Biochemist: The target is a RelE/ParE family toxin of a type II toxin-antitoxin system from Methylocystaceae: MRQLVYSGAARRSRGELLEYLTIEMGAEALARPIVSRIEEQCSKLAEPPTILGRPCDDLSPGLRSFPFRGYATFMRYRETTLEIVNILHSRRGPDAIMSANEH

The starting antibody Fv, numbered sequentially along each chain, is: VH: QVQLVQSGAEVKKPGSSVKVSCKASGYTFTGDFASWVRQAPGQGLEYLGYIFSDFDLLNYNDKFKGRVTITADKSTSTAYMELSSLRSEDTAVYYCAQHGDYGGGSFLEVWGQGTMVTVSS VL: DVVMTQSPLSLPVTLGQPASISCRSSQSRSDKKANLSFYWFQQRPGQSPRRLIYKASTRDSGVPDRFSGSGSGTDFTLKISRVEAEDVGVYYCMQKVNGQGTFGQGTKLEIK

Here is the predicted structure of the unmutated complex.
């Protein structure tokens, strides 16, 4: 089982998602469970010893994506870790996904 | 560009139901948020409710609770609003509006052309 | 129940002159969440509503910079610095409460 690690970009995207849903739904108590379901999916991606998701090497070497309920998780599998690179709505363009804040 | 295209005008009798459709063109209806708003002739805007179809969540204006049903079909990129037990005061133009992408600027960003529903005996 | 009260309801303006529309929310809480949930819409004659401003002061893409929104808490203002013929229509404020929109009565802007 790999250790789950969130990048700085993924942490910012998760916080922005929580804020967006809080505004749209009218309360953080309604939004928090939605964000938690996405986080649980990320944890499930780290559980099996296999590699999941669709390859995105054209965007960045070793990058993979996994869709969940209108959102895409972008990630890299390593020996002992799974890095969550970003979490974005599926309609965002791939160039915007990788160019937003490189380092 | 997303465009929302609604079904055509309807004339209904009191006590019947109407179902208005709203199809997103240009790409797949994401199913983020889709809202319904109405406007009686010469009057202001009135919010009916929304569907957040990615997570199967609904939010209805309490004024219409029990009479309004909002659904979506992601395979056809179409949202629906059904209003039952129609009365003459339900005569209005019914608009669909899509909540756009994530990022805080999405509420009622894109609007359909409107569907006139006339309720008369 | 939240009530949005617009003033004036009818606004005749000479071309090239400024216009100002006020909106007051009956909601009496802090301005932080009030601003995030506050919007302006324009409805030209015979057309669907169009969103102009969100988060009280952020213009939508394609909205001319002569439109500006301001205010906080319970009091919000839409200003048009120089009215043009295309600005004719009805303007609605709206505040989102519990995920639902509550619209003002509308302000009809006309050219004198």
């Amino acid at each position: 089982m790999r250790q789950l690690v969130y990048s700085g970009a993924a942490r910012r995207s998760r916080g922005e998602l929580l804020e967006y849903l809080t505004i749209e739904m009218g309360a953080e108590a309604l939004a928090r469970p939605i964000v938690s379901r996405i986080e649980e999916q990320c944890s499930k991606l780290a559980e099996p010893p296999t590699i999941l998701g669709r390859p995105c090497d054209d965007l960045s070497p070793g990058l993979r994506s996994f869709p969940f309920r209108g959102y895409a998780t972008f990630m890299r599998y390593r020996e002992t870790t799974l890095e969550i690179v970003n979490i974005l709505h599926s309609r965002r363009g791939p160039d915007a996904i990788m160019s937003a804040n490189e380092h | 560009q997303v465009q929302l295209v609604q079904s055509g005008a309807e004339v209904k009798k009191p006590g019947s139901s109407v179902k208005v459709s709203c199809k997103a063109s240009g790409y797949t209806f994401t199913g983020d948020f889709a809202s319904w708003v109405r406007q009686a002739p010469g009057q202001g805007l009135e919010y009916l409710g929304y569907i957040f179809s990615d997570f199967d969540l609904l939010n209805y204006n309490d004024k219409f609770k029990g009479r309004v049903t909002i659904t979506a079909d992601k395979s056809t990129s179409t949202a629906y609003m059904e209003l039952s037990s129609l009365r003459s005061e339900d005569t209005a133009v019914y608009y669909c509006a899509q909540h756009g992408d994530y990022g805080g600027g999405s509420f009622l960003e894109v609007w359909g052309q409107g569907t006139m529903v006339t309720v008369s005996s | 129940d939240v009530v949005m009260t617009q003033s004036p309801l009818s606004l005749p303006v000479t071309l090239g002159q400024p216009a100002s529309i006020s909106c007051r929310s009956s909601q009496s809480r802090s301005d932080k969440k009030a601003n995030l949930s506050f919007y302006w819409f324009q409805q030209r004659p015979g057309q669907s509503p169009r969103r102009l401003i969100y988060k009280a002061s952020t213009r939508d893409s394609g909205v001319p910079d002569r439109f500006s929104g301001s205010g906080s808490g319970t009091d919000f203002t839409l200003k048009i610095s120089r009215v043009e013929a295309e600005d004719v229509g009805v303007y609605y404020c709206m505040q989102k409460v519990n995920g639902q929109g509550t619209f003002g009565q509308g302000t009809k802007l006309e050219i004198k």

Structural biologist: Every structure and binding outcome here comes from computation, not experiment.

Biochemist: With H: and L: marking the antibody's heavy and light chains, and target residues unprefixed, what do H:F33→Y and L:K96→H do?

Structural biologist: H:F33 lies against Y20, L21, E24 and M25, while L:K96 contacts I23 and forms a salt bridge with E24. The pair is predicted to be neutral, so the start remains our reference, the best design so far. Tyrosine keeps only E24, and histidine meets M25, G26 and the E24 backbone. New hydrogen bonds from H:D32 and H:Y50 may offset the losses.

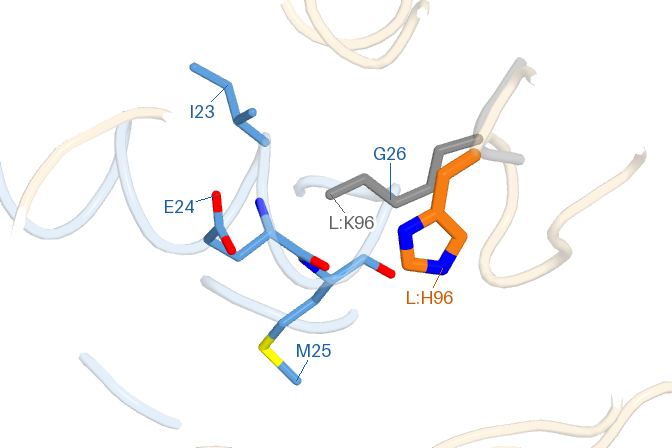
L:K96→H beside I23, E24, M25 and G26, with the old side chain gray, the new one orange and target residues blue. Dashes in these pictures mark polar contacts in a single prediction; the description keeps to bonds found in a majority of the models.

Biochemist: What about H:Y102→P with H:F107→G, both in CDR-H3?

Structural biologist: H:Y102 touches E16, L17, Y20, Y71 and R92, and H:F107 rests on E24. Predicted binding is far stronger, and this mutant becomes the reference. The antibody shifts, proline only grazes H89, and the glycine backbone hydrogen-bonds to E24. Removing bulk may let the loop settle differently, offering that carboxylate a polar partner instead of a ring, though neither change is tested alone.

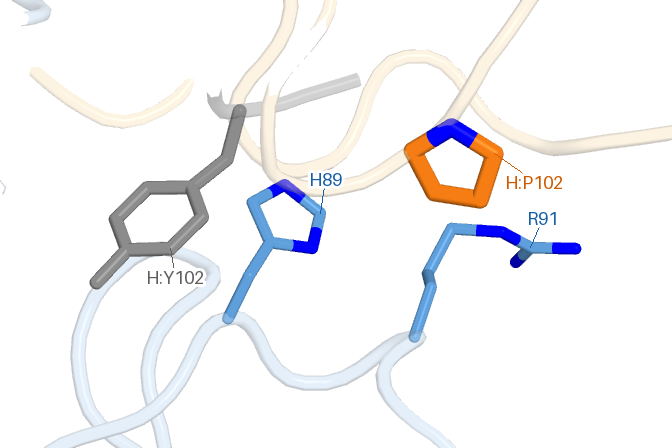
H:Y102→P with target residues H89 and R91.

Biochemist: And H:T30→Q, in CDR-H1?

Structural biologist: Threonine sits against G70, and its backbone hydrogen-bonds to H89. The change is predicted to be neutral and is not kept. The longer glutamine reaches R91 instead and hydrogen-bonds to it, plausibly an even exchange.

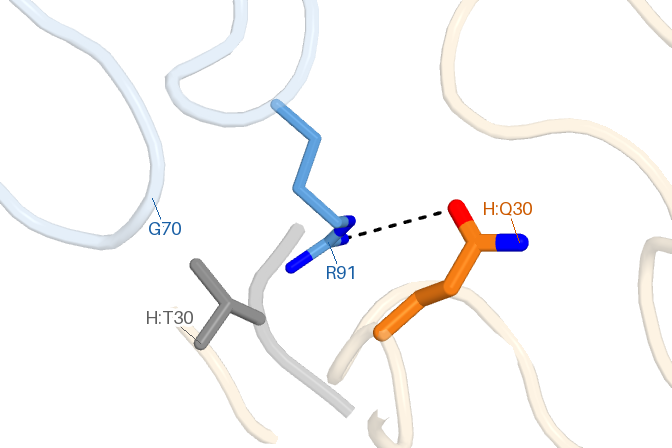
H:T30→Q near target residues G70 and R91.

Biochemist: How does L:Y39→N fare in CDR-L1?

Structural biologist: The tyrosine only brushes E24. Predicted binding is about the same, so the reference stands. Asparagine has no lasting target contact, suggesting that this ring contributes little.

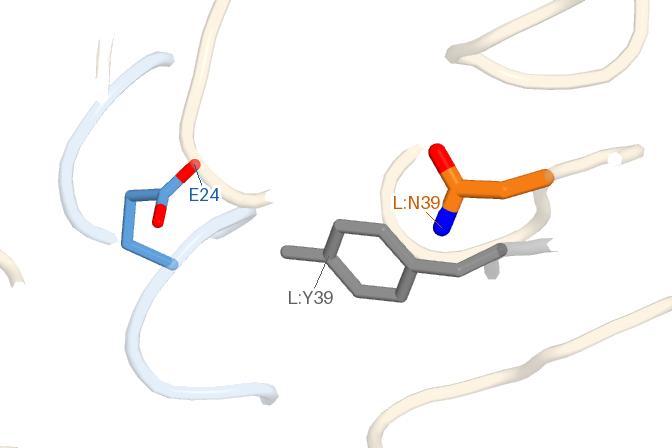
L:Y39→N beside the target's E24.

Biochemist: Suppose H:P102→N comes with L:N98→Q, in CDR-L3?

Structural biologist: Proline skims H89, and L:N98 shares a backbone hydrogen bond with G26. This mutant is predicted to be deleterious and is dropped. H:N102 lies against L17 and Y20, while L:Q98 hardly reaches M25 and G26. Hydrogen bonds from H:H99 to Y20 and H:S106 to E24 disappear, so a disturbed CDR-H3 may contribute, but the two changes cannot be separated here.

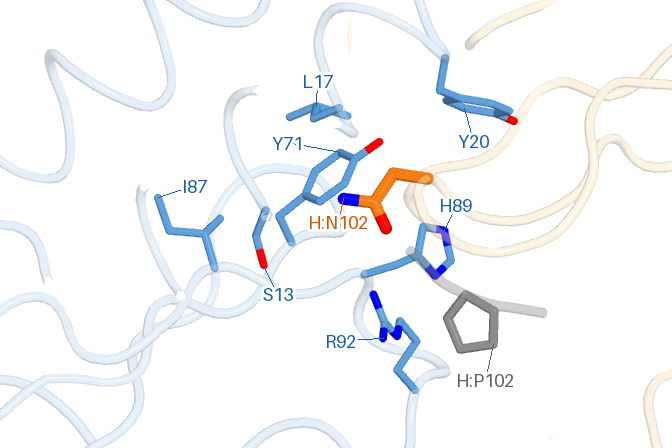
H:P102→N among target residues including L17, Y20, Y71 and H89.

Biochemist: What happens with H:G31→K and H:F55→L?

Structural biologist: H:G31 lightly touches Y20 and H89. H:F55, in CDR-H2, nestles among I34, R37, I38, R69 and Y71. Predicted binding is weaker, and neither change is kept. The lysine backbone hydrogen-bonds to H89. Leucine retains a backbone hydrogen bond to R37 but packs against only I34 and R69. It probably covers this patch less fully than a ring does, although lysine may share the blame.

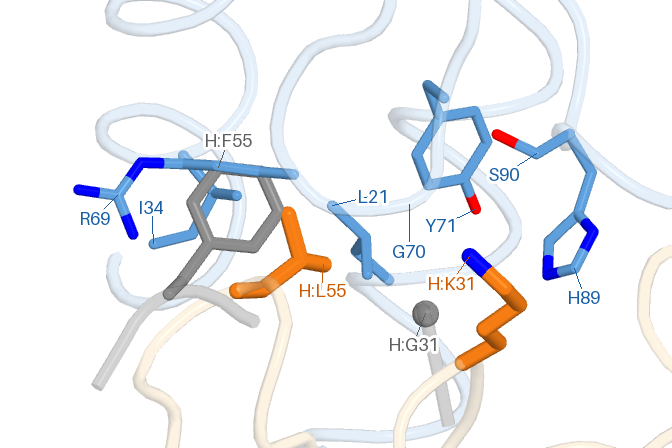
H:F55→L and H:G31→K with target residues including I34, R69, Y71 and H89.

Biochemist: And H:F52→S together with L:K96→H?

Structural biologist: H:F52, in CDR-H2, leans on L21 and I34, and L:K96 hydrogen-bonds to the E24 backbone. The combination is predicted to be deleterious, so the reference holds. Serine makes no steady contact, and histidine only skirts I23, E24 and G26. Nearby, H:D54 and H:F55 lose backbone hydrogen bonds to R69 and R37. The cost could come from a loosened CDR-H2, the missing lysine or both.

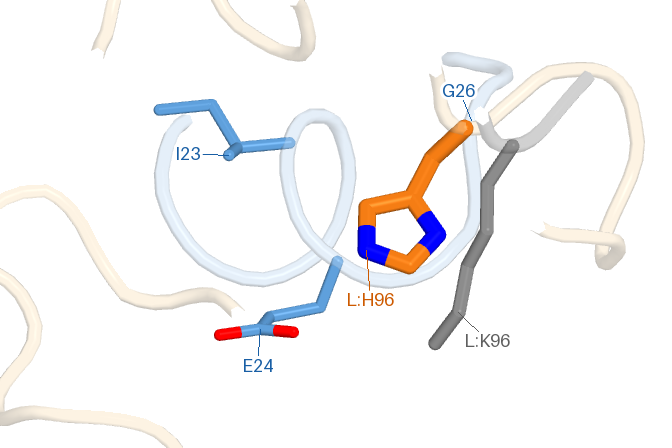
L:K96→H near target residues I23, E24 and G26.

Biochemist: What of H:T28→Q and L:A34→N, in each chain's first CDR?

Structural biologist: Threonine grazes R91, and alanine rests on G26. The predicted effect is neutral, and both changes are left behind. Glutamine gains a backbone hydrogen bond to R91, while asparagine scarcely touches G26. Both positions seem peripheral enough to accept a larger polar group.

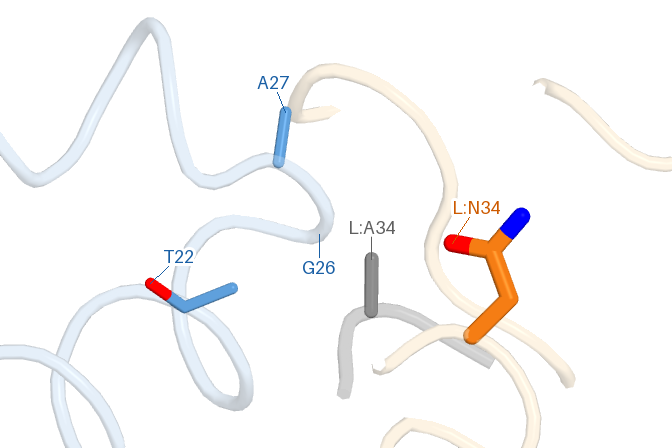
L:A34→N beside target residues T22, G26 and A27.

Biochemist: How about H:F55→Q with L:S37→M?

Structural biologist: H:F55 occupies the patch around I34 and I38, and L:S37, in CDR-L1, touches I23 and hydrogen-bonds to its backbone. Predicted binding is weaker, so we keep the reference. The antibody moves, glutamine finds no stable partner, and methionine just brushes I23. A polar amide is probably a poor match for those isoleucines, and methionine lacks serine's hydroxyl, so either could hurt.

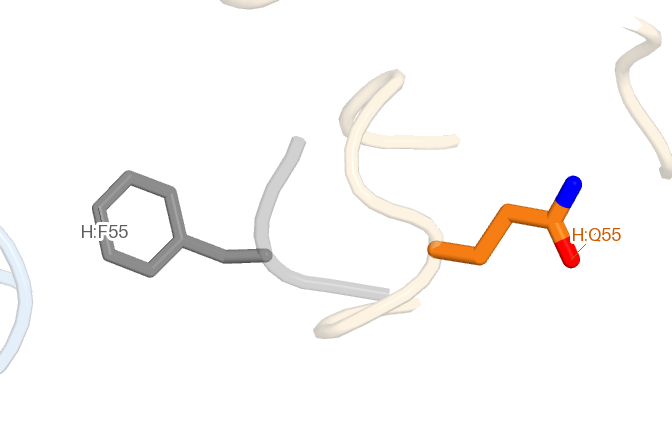
H:F55→Q, with no target residue near enough to be drawn.

Biochemist: What if H:P102→Y accompanies L:N98→Q?

Structural biologist: The reference has proline's light contact with H89 and asparagine's backbone bond to G26. This mutant is predicted to be neutral and is not adopted. Tyrosine lies against R91 and R92, hydrogen-bonding to the R91 backbone, and glutamine preserves the G26 bond. Since tyrosine returns without evident cost, the earlier gain may owe more to H:F107→G, though the light-chain change clouds that comparison.

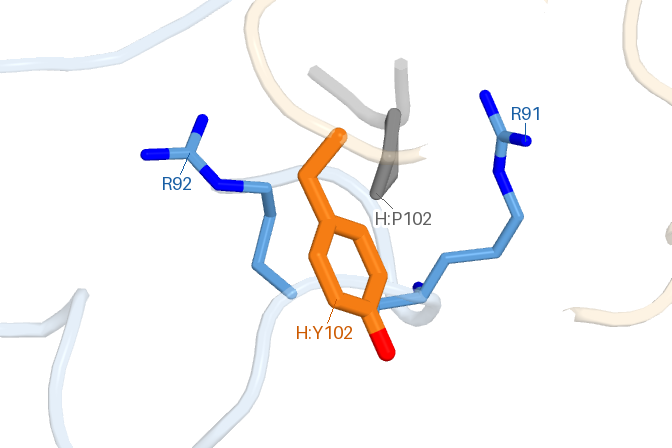
H:P102→Y with target residues R91 and R92.

Biochemist: What do H:D56→E in CDR-H2 and H:S106→G in CDR-H3 do?

Structural biologist: Aspartate forms a salt bridge with R69, and serine hydrogen-bonds to E24. Together the changes are predicted to be beneficial, giving a new reference. Local contacts don't explain it: glutamate has no steady partner in this model, and glycine only skims Y20 and E24. The benefit may come from a shift in pose, in which H:D32 engages H89 and R91 and H:F33 regains Y20.

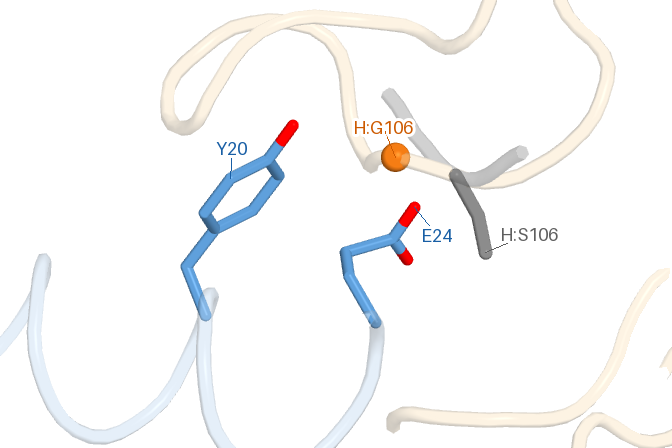
H:S106→G beside target residues Y20 and E24.

Biochemist: And L:N98→V on its own?

Structural biologist: Asparagine now makes only glancing contact with M25 and G26. Predicted binding is essentially unchanged, so asparagine stays. Valine touches the same pair just as lightly, suggesting that polarity matters little here.

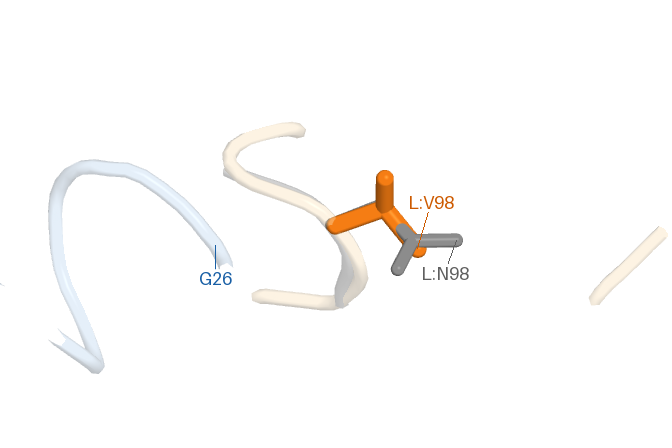
L:N98→V near the target's G26.

Biochemist: What does H:F52→N do?

Structural biologist: In this reference, the ring rests on L21 and M25. Predicted binding is stronger, and the mutant becomes the reference. Asparagine itself has no steady target contact, but H:F55 recovers Y71 and its backbone bond to R37, and H:D32 settles against H89. Asparagine may help CDR-H2 seat H:F55. Smaller size alone may not suffice, since the serine mutant fares differently, albeit with a second change and an earlier reference.

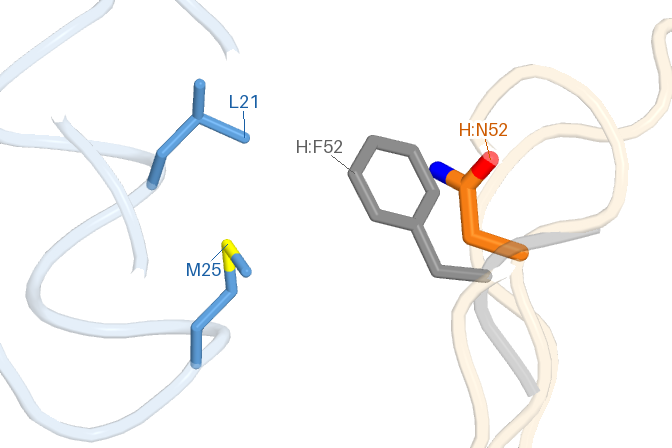
H:F52→N with target residues L21 and M25.

Biochemist: How does H:F33→Y fare alongside H:Y50→A?

Structural biologist: H:F33, in CDR-H1, covers Y20, L21, E24 and M25, while H:Y50, in CDR-H2, brushes E24 and M25. The pair is predicted to be strongly deleterious and is discarded. The pose shifts, H:Y33 keeps only E24, and alanine has no lasting contact. In the neutral mutant carrying H:F33→Y, H:Y50 gains contacts with M25. Alanine cannot compensate that way, which may explain the difference.

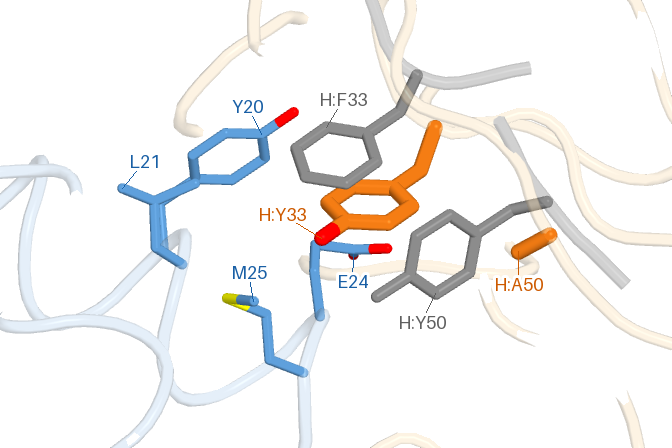
H:F33→Y and H:Y50→A beside target residues Y20, L21, E24 and M25.

Biochemist: What about H:F55→S?

Structural biologist: Phenylalanine contacts I34, I38, R69 and Y71, with its backbone bonded to R37. The change is predicted to be deleterious and is not kept. Serine merely grazes M25 and I34. H:D54 loses its backbone bond to R69, and H:E56 loses a salt bridge to R37 present in this reference. Serine is probably too small and polar to hold the loop there.

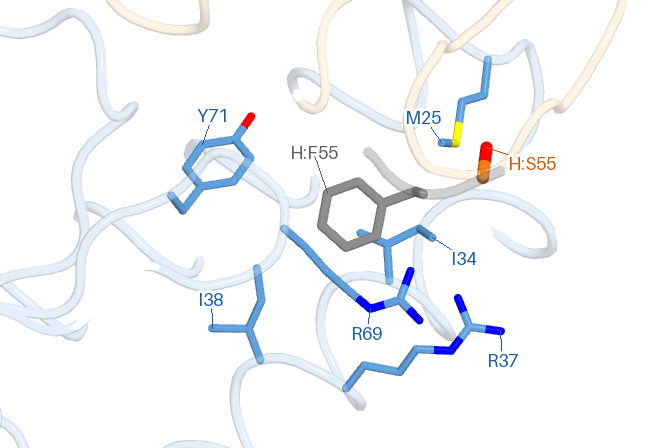
H:F55→S among target residues M25, I34, R37, I38, R69 and Y71.

Biochemist: And H:F55→I?

Structural biologist: It replaces the same ring, spanning I34, I38, R69 and Y71. Predicted binding is weaker, so phenylalanine stays. Isoleucine reaches only I34 and R69, much like leucine, and the bridge from H:E56 to R37 is lost. Hydrophobicity alone seems insufficient without the ring's breadth.

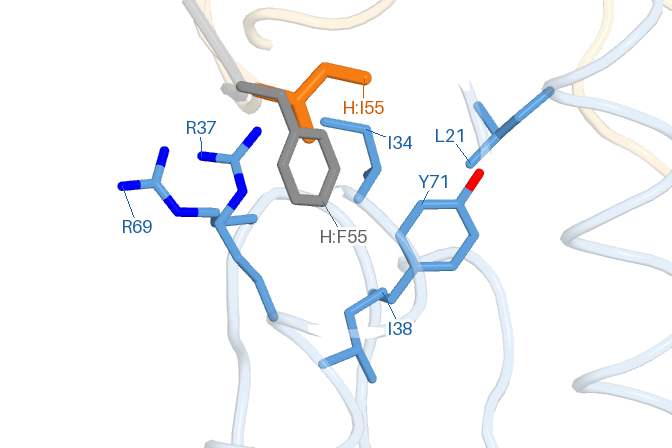
H:F55→I among target residues L21, I34, R37, I38, R69 and Y71.

Biochemist: Which design is best overall?

Structural biologist: The one carrying H:F52→N, H:D56→E, H:Y102→P, H:S106→G and H:F107→G. Its predicted binding is far stronger than the start's, and its interface is modelled with confidence: VH: QVQLVQSGAEVKKPGSSVKVSCKASGYTFTGDFASWVRQAPGQGLEYLGYINSDFELLNYNDKFKGRVTITADKSTSTAYMELSSLRSEDTAVYYCAQHGDPGGGGGLEVWGQGTMVTVSS VL: DVVMTQSPLSLPVTLGQPASISCRSSQSRSDKKANLSFYWFQQRPGQSPRRLIYKASTRDSGVPDRFSGSGSGTDFTLKISRVEAEDVGVYYCMQKVNGQGTFGQGTKLEIK

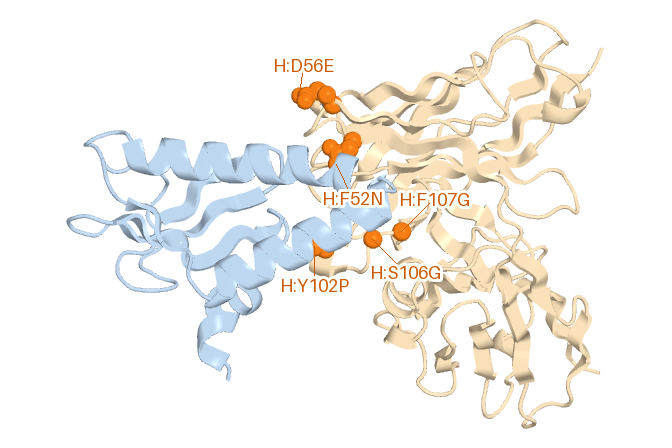
The whole final complex, with the target pale blue, the antibody pale orange and side chains that differ from the start as orange spheres.

Biochemist: What does this target want from a binder?

Structural biologist: The predictions favor two phenylalanines: H:F55 against I34, I38, R69 and Y71, and, less conclusively, H:F33 against the helix bearing Y20, L21, E24 and M25. E24 takes polar partners in H:H99, L:K96 and the H:G107 backbone, while L:L36 and L:S37 cover I23. Acidic side chains meet the target's arginines, with H:E56 pairing with R37 and R69, H:D101 with R92, and H:E109 with R91.

They also favor asparagine at H:52 and little bulk in CDR-H3, with glycines at H:106 and H:107 and H:P102 against Y20, Y71 and H89, although those three arrive in paired changes. They disfavor aliphatic or polar replacements for H:F55, and changing H:F33 while removing the H:Y50 ring. Peripheral positions such as H:28, H:30 and L:98 appear to offer little gain.